# Designing a minibinder for a universal stress protein

The target is a universal stress protein from a Dehalococcoidia bacterium.

Target sequence: MYRSILVPLDSTPEAERALPHVRTLQAAVGGQVTLLLVAESAETTLAAVAEMFGASGSVRAAIERENTLEAVGQAYLRNVRDDVGKPGWRLLVAEGNPAEAIAEEAVRGGHDLVVMASHARRGLGRLLFGSVADEVIRRGRVPTLVVPDEDDEEE

Starting minibinder: MMMLSWPFEEDGEIYNVIAIEFDEDDFLKIVLNEEEEIVEDRDIDKEEYKEIMEKFFEKYPEFKELFN

Predicted structure:
């Protein structure tokens, strides 16, 4: 059985910092990569994508043609895949609670590993995560690798 | 910082093990039960971190090359 890696994104550069790690992992172990954009709010996500990509390009063209979460989300993910991913990476768009959407897709899609970017700090001897990563880890159904959402430590 | 979480079963009980490397000399182990309650939370040294990662690699040997 081949490995299937699920990579949650939220249209932010912080979440996209997982992608170099995913490329390294896929090169080492093979398998399928699926990018999952989860929008807590379609309106907020559409606005964020529009602001991110400015006046031109394929994402802007998609916005002008059809400003829906599915169409714009797919264009966003395609742009990410073309920029830092590989042609065979699959693209999915969902709306709703991020942790629930990630957990549901991990099961439904048969994914073996979740790779996501988040922050973690040692605050008074305690670990502090971003809320989405914390919920994903606590649900505990699929192995999860969390990488830094800060400066890239790869050389 | 790298963090790996995975489920394991022991004596019919399911746990989540979370192993965190903050830097080369700063590691943390957390274990959660099925009710998401912390049953272990402690700093660990590099040797114990490697032992925990080796248990993960026994179950998922394909990921060993990623963690060296």

All structures and outcomes here come from computational prediction, not from experimental measurement.

## 1. E36Q/F63R

Problem: The binder's loop residue Glu36 touches target Arg138, and its helical Phe63 lies against target Arg3, Leu25, Val29 and Leu113. How does E36Q/F63R compare with the start?

Solution: It ranks lower. Gln36 hydrogen-bonds to Arg138 and Arg63 forms a salt bridge with target Asp112, but Arg63 leaves Leu25 and Val29. The polar gains probably cannot repay the lost hydrophobic contact.

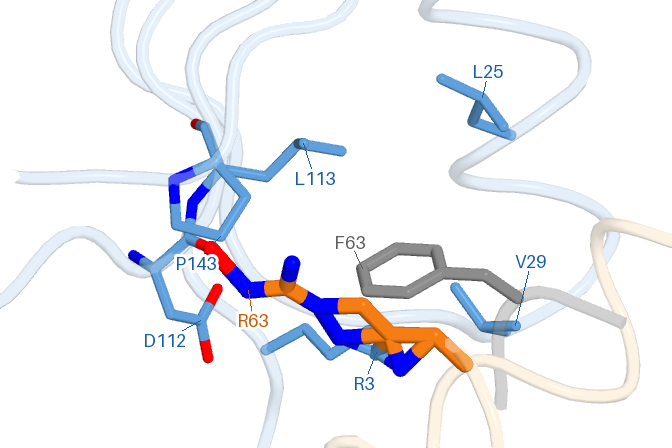
F63R beside Leu25, Val29, Asp112 and Leu113, with the old side chain gray, the new one orange and target residues blue. Throughout, dashed lines are the polar contacts of just the one model drawn; the description keeps to bonds found in a majority of the models.

## 2. L4V/S5V/L66Y

Problem: In the binder's first strand, Leu4 touches target Leu145 and Ser5 touches Ile137; its helical Leu66 meets target Thr24 and Leu25. What does L4V/S5V/L66Y do?

Solution: The variant is predicted to be deleterious. Val5 and Tyr66 keep their partners, while Val4 only grazes Leu145. Shortening that side chain may be the cost.

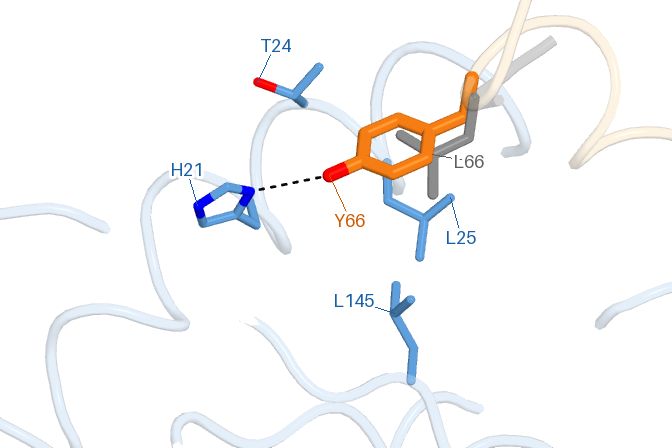
L66Y with target His21, Thr24, Leu25 and Leu145.

## 3. L4D/I30V/E62K

Problem: Binder Leu4 and Ile30 touch target Leu145 and Leu127, respectively, and Glu62 forms a salt bridge with target Arg3. How does L4D/I30V/E62K fare?

Solution: It ranks lower, and its placement is uncertain. A carboxylate beside leucine and a lysine facing arginine are both plausible liabilities.

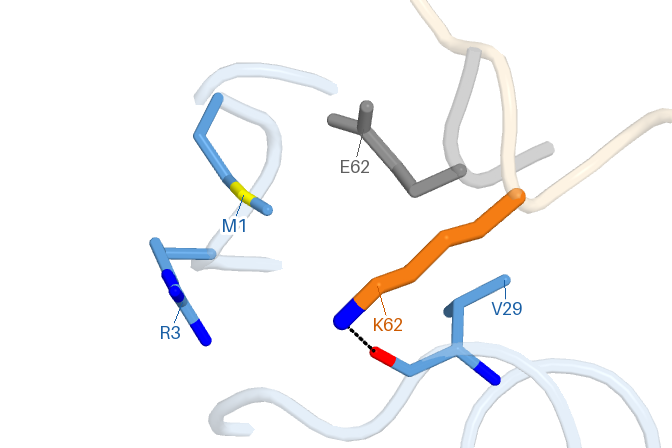
E62K with target Met1, Arg3 and Val29.

## 4. M3W/F22V

Problem: Binder Met3 contacts target Phe129, Ile137 and Val146, while Phe22, in the second strand, contacts target Ala120, Arg122 and Leu127. What follows from M3W/F22V?

Solution: Binding is predicted to be weaker, with no reliable bound structure. Tryptophan may crowd its site, and valine may fail to fill the ring's place.

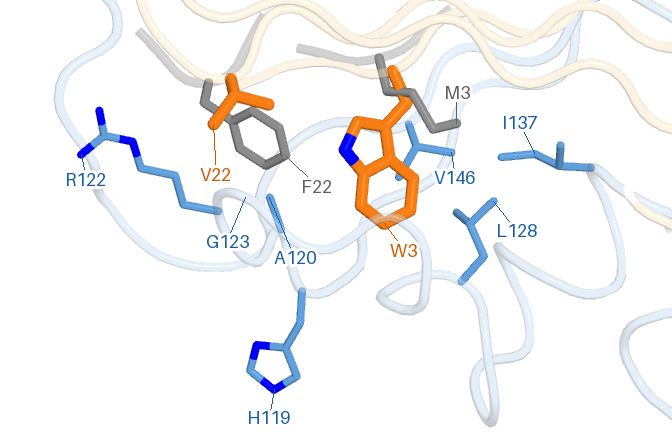
M3W/F22V near target Ala120, Arg122, Ile137 and Val146.

## 5. M3Q/S5I/F22Y

Problem: Binder Met3 and Ser5 both touch target Ile137, and Phe22 touches Leu127. What about M3Q/S5I/F22Y?

Solution: This variant ranks far lower and cannot be placed with confidence. A polar glutamine among hydrophobic residues is one suspect, though no mutation is tested alone.

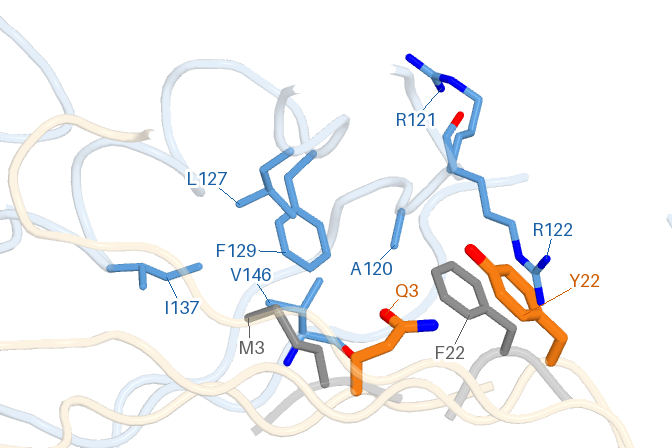
M3Q/F22Y near target Arg122, Leu127, Phe129, Ile137 and Val146.

## 6. E62D/L66Y

Problem: In the binder's second helix, Glu62 pairs with target Arg3, and Leu66 rests against target Thr24 and Leu25. How does E62D/L66Y rank?

Solution: Higher, and it becomes the incumbent. Asp62 preserves the salt bridge, while Tyr66 keeps leucine's partners, reaches target Leu145 and hydrogen-bonds to His21. The larger ring plausibly covers more surface, which suggests that variant 2 suffers from its strand mutations.

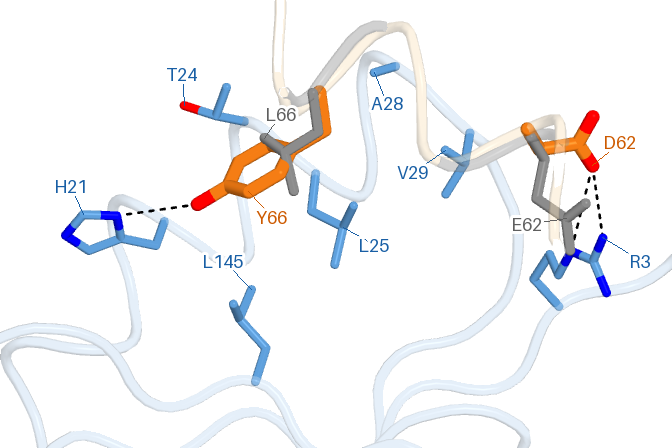
E62D/L66Y with target Arg3, His21, Thr24, Leu25 and Leu145.

## 7. I18V/F63Y

Problem: Binder Ile18, in the second strand, touches target Ile137, and Phe63 touches Leu25, Val29 and Leu113. What does I18V/F63Y bring?

Solution: It is predicted to bind more tightly and is carried forward. Val18 loosens against Ile137, but Tyr63 retains the hydrophobic contacts, touches target Arg3 and hydrogen-bonds to Asp112. Unlike arginine in variant 1, tyrosine reaches Asp112 while keeping a ring, a likely source of the gain.

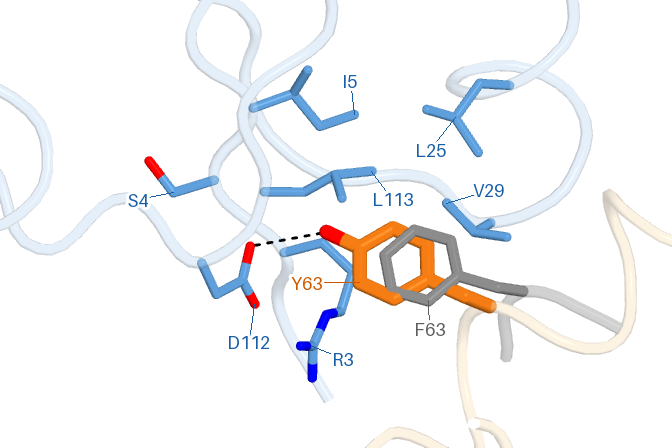
F63Y with target Arg3, Leu25, Val29, Asp112 and Leu113.

## 8. M1V/I38Q/R42E

Problem: Binder Met1, Ile38 and Arg42 make only light contact, near target Pro148, Arg138 and Arg126, respectively. Does M1V/I38Q/R42E matter?

Solution: It ranks far below the incumbent. Val1 brushes fewer residues and Gln38 has no lasting contact. Glu42 pairs with target Arg122, but binder Asp41 and Asp43 lose their salt bridges to Arg126, so the added acid may disrupt existing pairs.

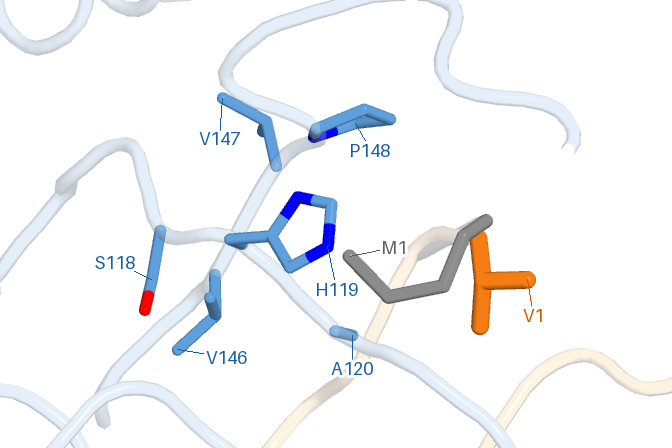
M1V near target Ala120, Val146, Val147 and Pro148.

## 9. V18M/L28W/F56I

Problem: Binder Val18 grazes target Ile137, Leu28 in the third strand touches Arg126, and helical Phe56 touches Pro143. What happens with V18M/L28W/F56I?

Solution: Much weaker binding is predicted. Met18 adds little, and Ile56 leaves Pro143. Trp28 spreads over target Arg122, Arg126 and Leu127, but the salt bridges to Arg126 disappear, perhaps displaced by its bulk.

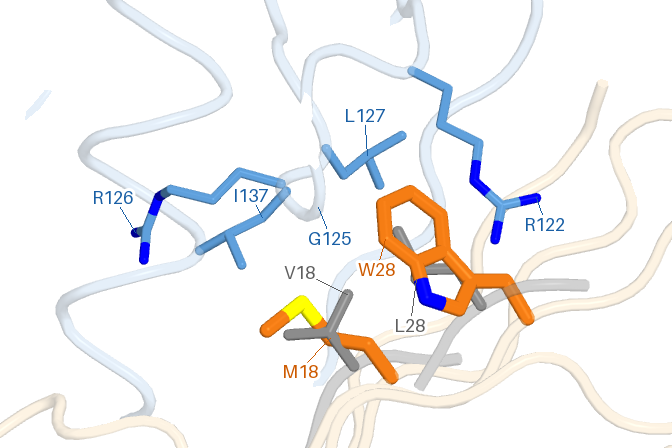
V18M/L28W with target Arg122, Arg126, Leu127 and Ile137.

## 10. M3L/S5L

Problem: Binder Met3 and Ser5 touch target Ile137 and make backbone hydrogen bonds with Val146 and Thr144, respectively. How does M3L/S5L fare?

Solution: The pair is predicted to be strongly deleterious. Both leucines keep the old contacts, which leaves the large drop poorly explained. Binder Asn16 does lose its hydrogen bond to the Ile137 backbone, possibly through crowding by Leu5.

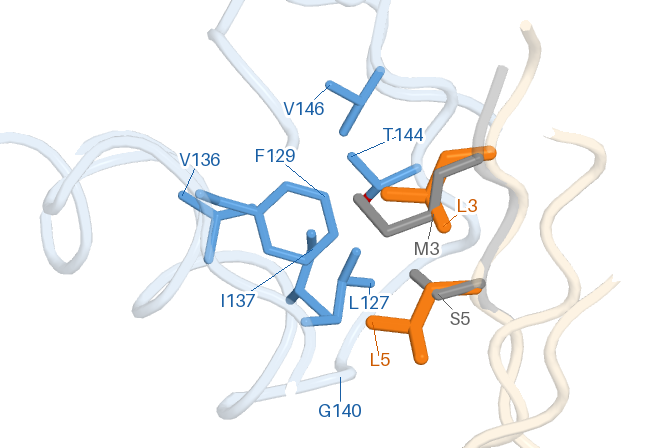
M3L/S5L with target Phe129, Ile137, Thr144 and Val146.

## 11. M3I/N16R/L32Y

Problem: Binder Met3 touches target Phe129, Ile137 and Val146; Asn16, in the second strand, hydrogen-bonds to the Ile137 backbone; and Leu32, in the third, touches Arg138. What does M3I/N16R/L32Y do?

Solution: It ranks higher and replaces the incumbent. Ile3 keeps Phe129 and Val146, and Tyr32 keeps Arg138. Arg16 hydrogen-bonds to the backbone of target Ile137, Gly140 and Val142, where a helix ends and exposed carbonyls should welcome arginine. Binder Ser5 also gains a hydrogen bond to Ile137, and Glu36 a salt bridge to Arg138, so credit cannot go to one mutation.

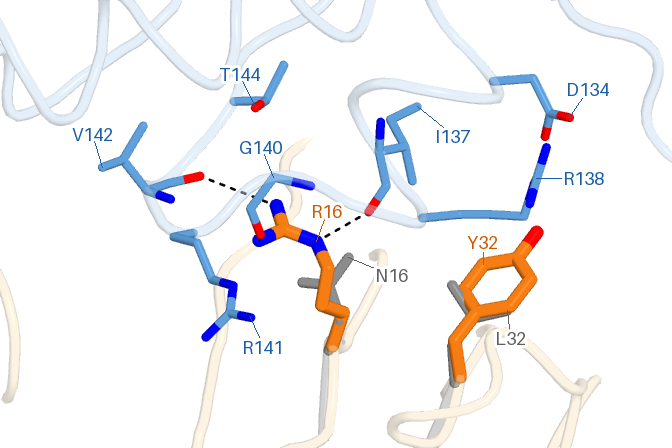
N16R/L32Y with target Ile137, Arg138, Gly140 and Val142.

## 12. D41R/Y60A

Problem: Binder Asp41, in the fourth strand, pairs with target Arg126, and loop residue Tyr60 touches Pro143. What is the effect of D41R/Y60A?

Solution: The variant ranks much lower. Arg41 sits near target Arg122, and Ala60 touches Val29 instead of Pro143. Charge repulsion and the missing ring probably both hurt.

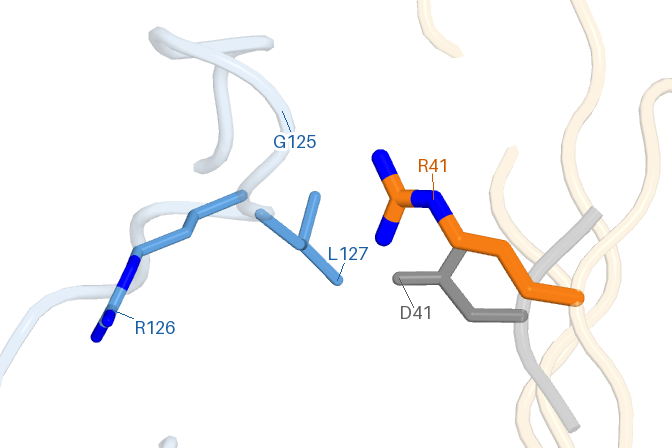
D41R with target Gly125, Arg126 and Leu127.

## 13. R16Y/Y32W/E36W

Problem: Binder Arg16 bonds to the target backbone around Gly140, Tyr32 touches Arg138, and Glu36 pairs with Arg138 and Arg139. How does R16Y/Y32W/E36W compare?

Solution: It is predicted to bind far more weakly. Both tryptophans touch Arg138, but Tyr16 only skims Gly140. Aromatic bulk seems a poor substitute for the lost hydrogen bonds and salt bridges.

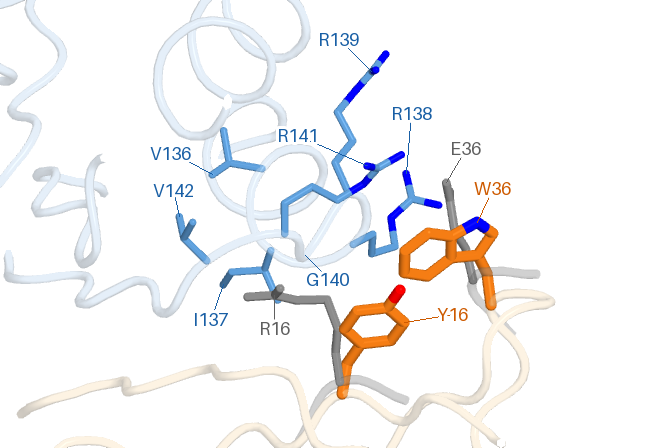
R16Y/E36W with target Ile137, Arg138, Arg139, Gly140 and Val142.

## 14. Y32L/Y66L

Problem: Binder Tyr32 lies against target Arg138, and Tyr66 against Thr24 and Leu25. What happens when Y32L/Y66L restores the original leucines?

Solution: The design ranks far lower. Leu32 still touches Arg138, but binder Glu36 loses its salt bridge there, and Leu66 keeps only Leu25. At least one tyrosine appears to matter, perhaps for its broad, flat surface.

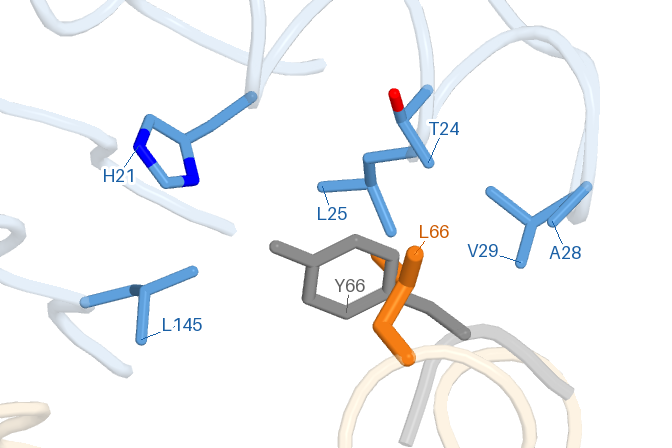
Y66L with target Thr24, Leu25 and Ala28.

## 15. D43R/E65Q

Problem: Binder Asp43, in the fourth strand, pairs with target Arg122, and helical Glu65 touches Ala28. What about D43R/E65Q?

Solution: The change is predicted to be deleterious. Gln65 only brushes Ala28 and Val29, while Arg43 faces Arg122. As in variant 12, attraction likely turns into repulsion.

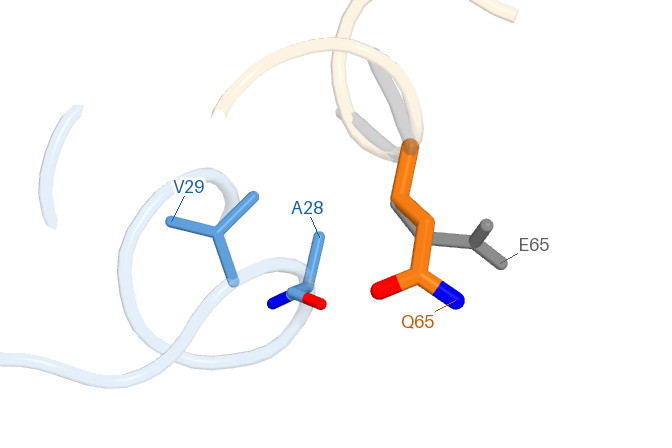
E65Q with target Ala28 and Val29.

## 16. P7G/I14L

Problem: Binder Pro7 lightly contacts target Arg141, Val142 and Pro143, and Ile14 has no persistent partner. How does P7G/I14L rank?

Solution: Below the incumbent. Neither new residue holds a target contact, so the interface explains little; glycine may make the first strand too flexible.

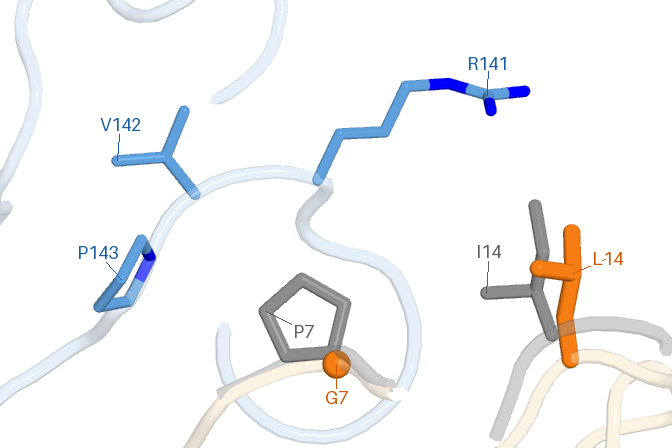
P7G/I14L near target Arg141, Val142 and Pro143.

## 17. L4N/F22L/Y63Q

Problem: Binder Leu4 touches target Leu145, Phe22 touches Arg121, Arg122 and Leu127, and Tyr63 spans the patch around Leu25 and Asp112. What does L4N/F22L/Y63Q do?

Solution: Predicted binding is far weaker, and the bound arrangement is uncertain. Reducing hydrophobic surface at separate sites at once probably leaves too little to anchor the binder.

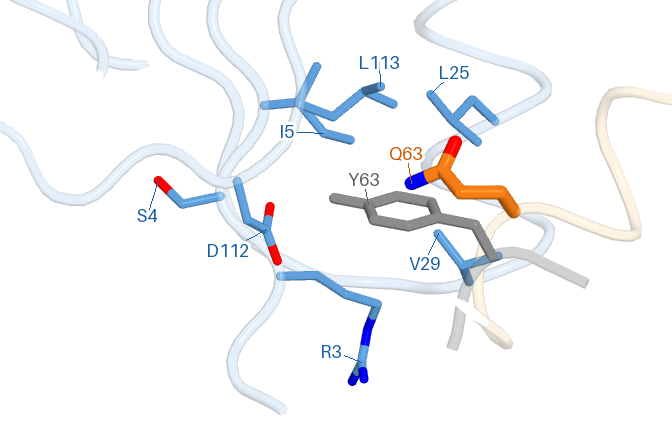
Y63Q laid onto the earlier design's pose, with target Leu25, Val29, Asp112 and Leu113.

## 18. F56S/K59A

Problem: In the binder's first helix, Phe56 touches target Pro143, while Lys59 has no stable partner. What follows from F56S/K59A?

Solution: It ranks much lower. Ser56 hardly reaches Pro143, Ala59 stays out of contact, and binder Arg16 shifts away from target Ile137. Together with variant 9, this suggests that the ring at 56 supports the interface.

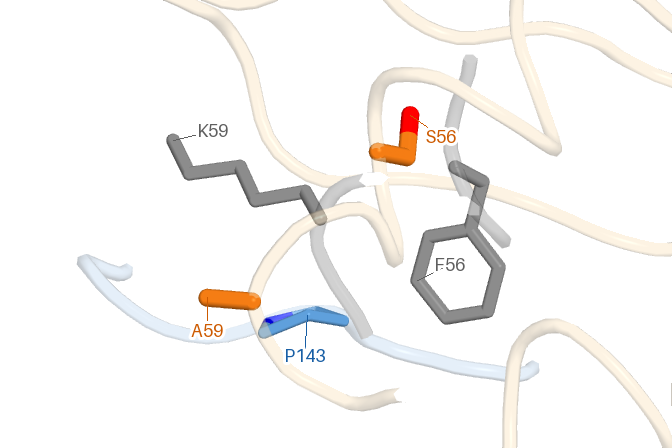
F56S/K59A with target Pro143.

## 19. E36F/Y66Q

Problem: Binder Glu36 pairs with target Arg138 and Arg139, and Tyr66 covers Thr24 and Leu25. How does E36F/Y66Q fare?

Solution: It is predicted to be strongly deleterious. Phe36 touches both arginines but cannot form salt bridges, and Gln66 trades Thr24 for Ala28. Losing either the charge or the tyrosine ring could account for this.

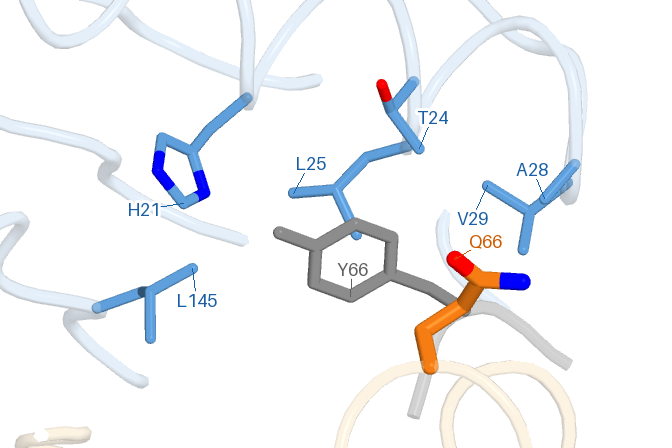
Y66Q with target Thr24, Leu25 and Ala28.

## What the target wants

The best design is variant 11, which carries M3I/N16R/I18V/L32Y/E62D/F63Y/L66Y. It ranks far above the start, and its interface is predicted with confidence.

Final minibinder: MMILSWPFEEDGEIYRVVAIEFDEDDFLKIVYNEEEEIVEDRDIDKEEYKEIMEKFFEKYPDYKEYFN

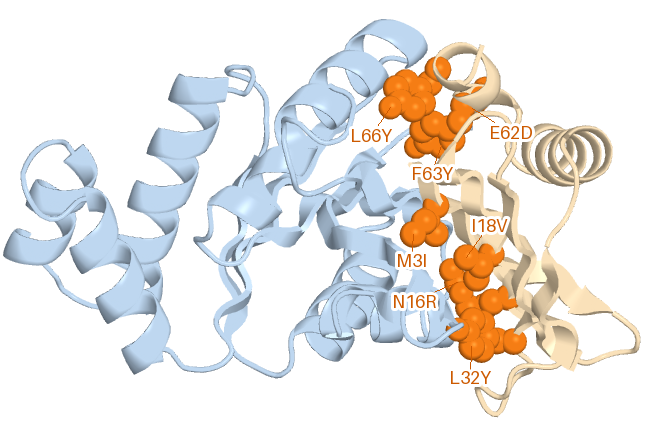
The whole final complex, with the target pale blue, the binder pale orange and side chains that differ from the start as orange spheres.

Because mutations come in groups, each preference is an inference. The predictions favor a first strand that pairs with target Thr144 and Val146, with hydrophobic Ile3 and Leu4 and a small Ser5. Binder Ile20, Phe22, Leu28 and Ile30 cover target Leu127, and the rings of Phe56 and Tyr60 meet target Pro143. Tyrosine is favored at binder positions 63 and 66, over the patch around target Leu25, and at 32, against Arg138.

Among charged residues, the predictions favor binder Arg16 against the target backbone near Gly140, and acids facing the target's arginines: Glu36 at Arg138 and Arg139, Asp41 at Arg126, Asp43 at Arg122 and Asp62 at Arg3. They disfavor reversing those charges or trading them for rings, putting polar residues at binder positions 3 and 4, enlarging Ser5, and removing the aromatic rings that line the interface.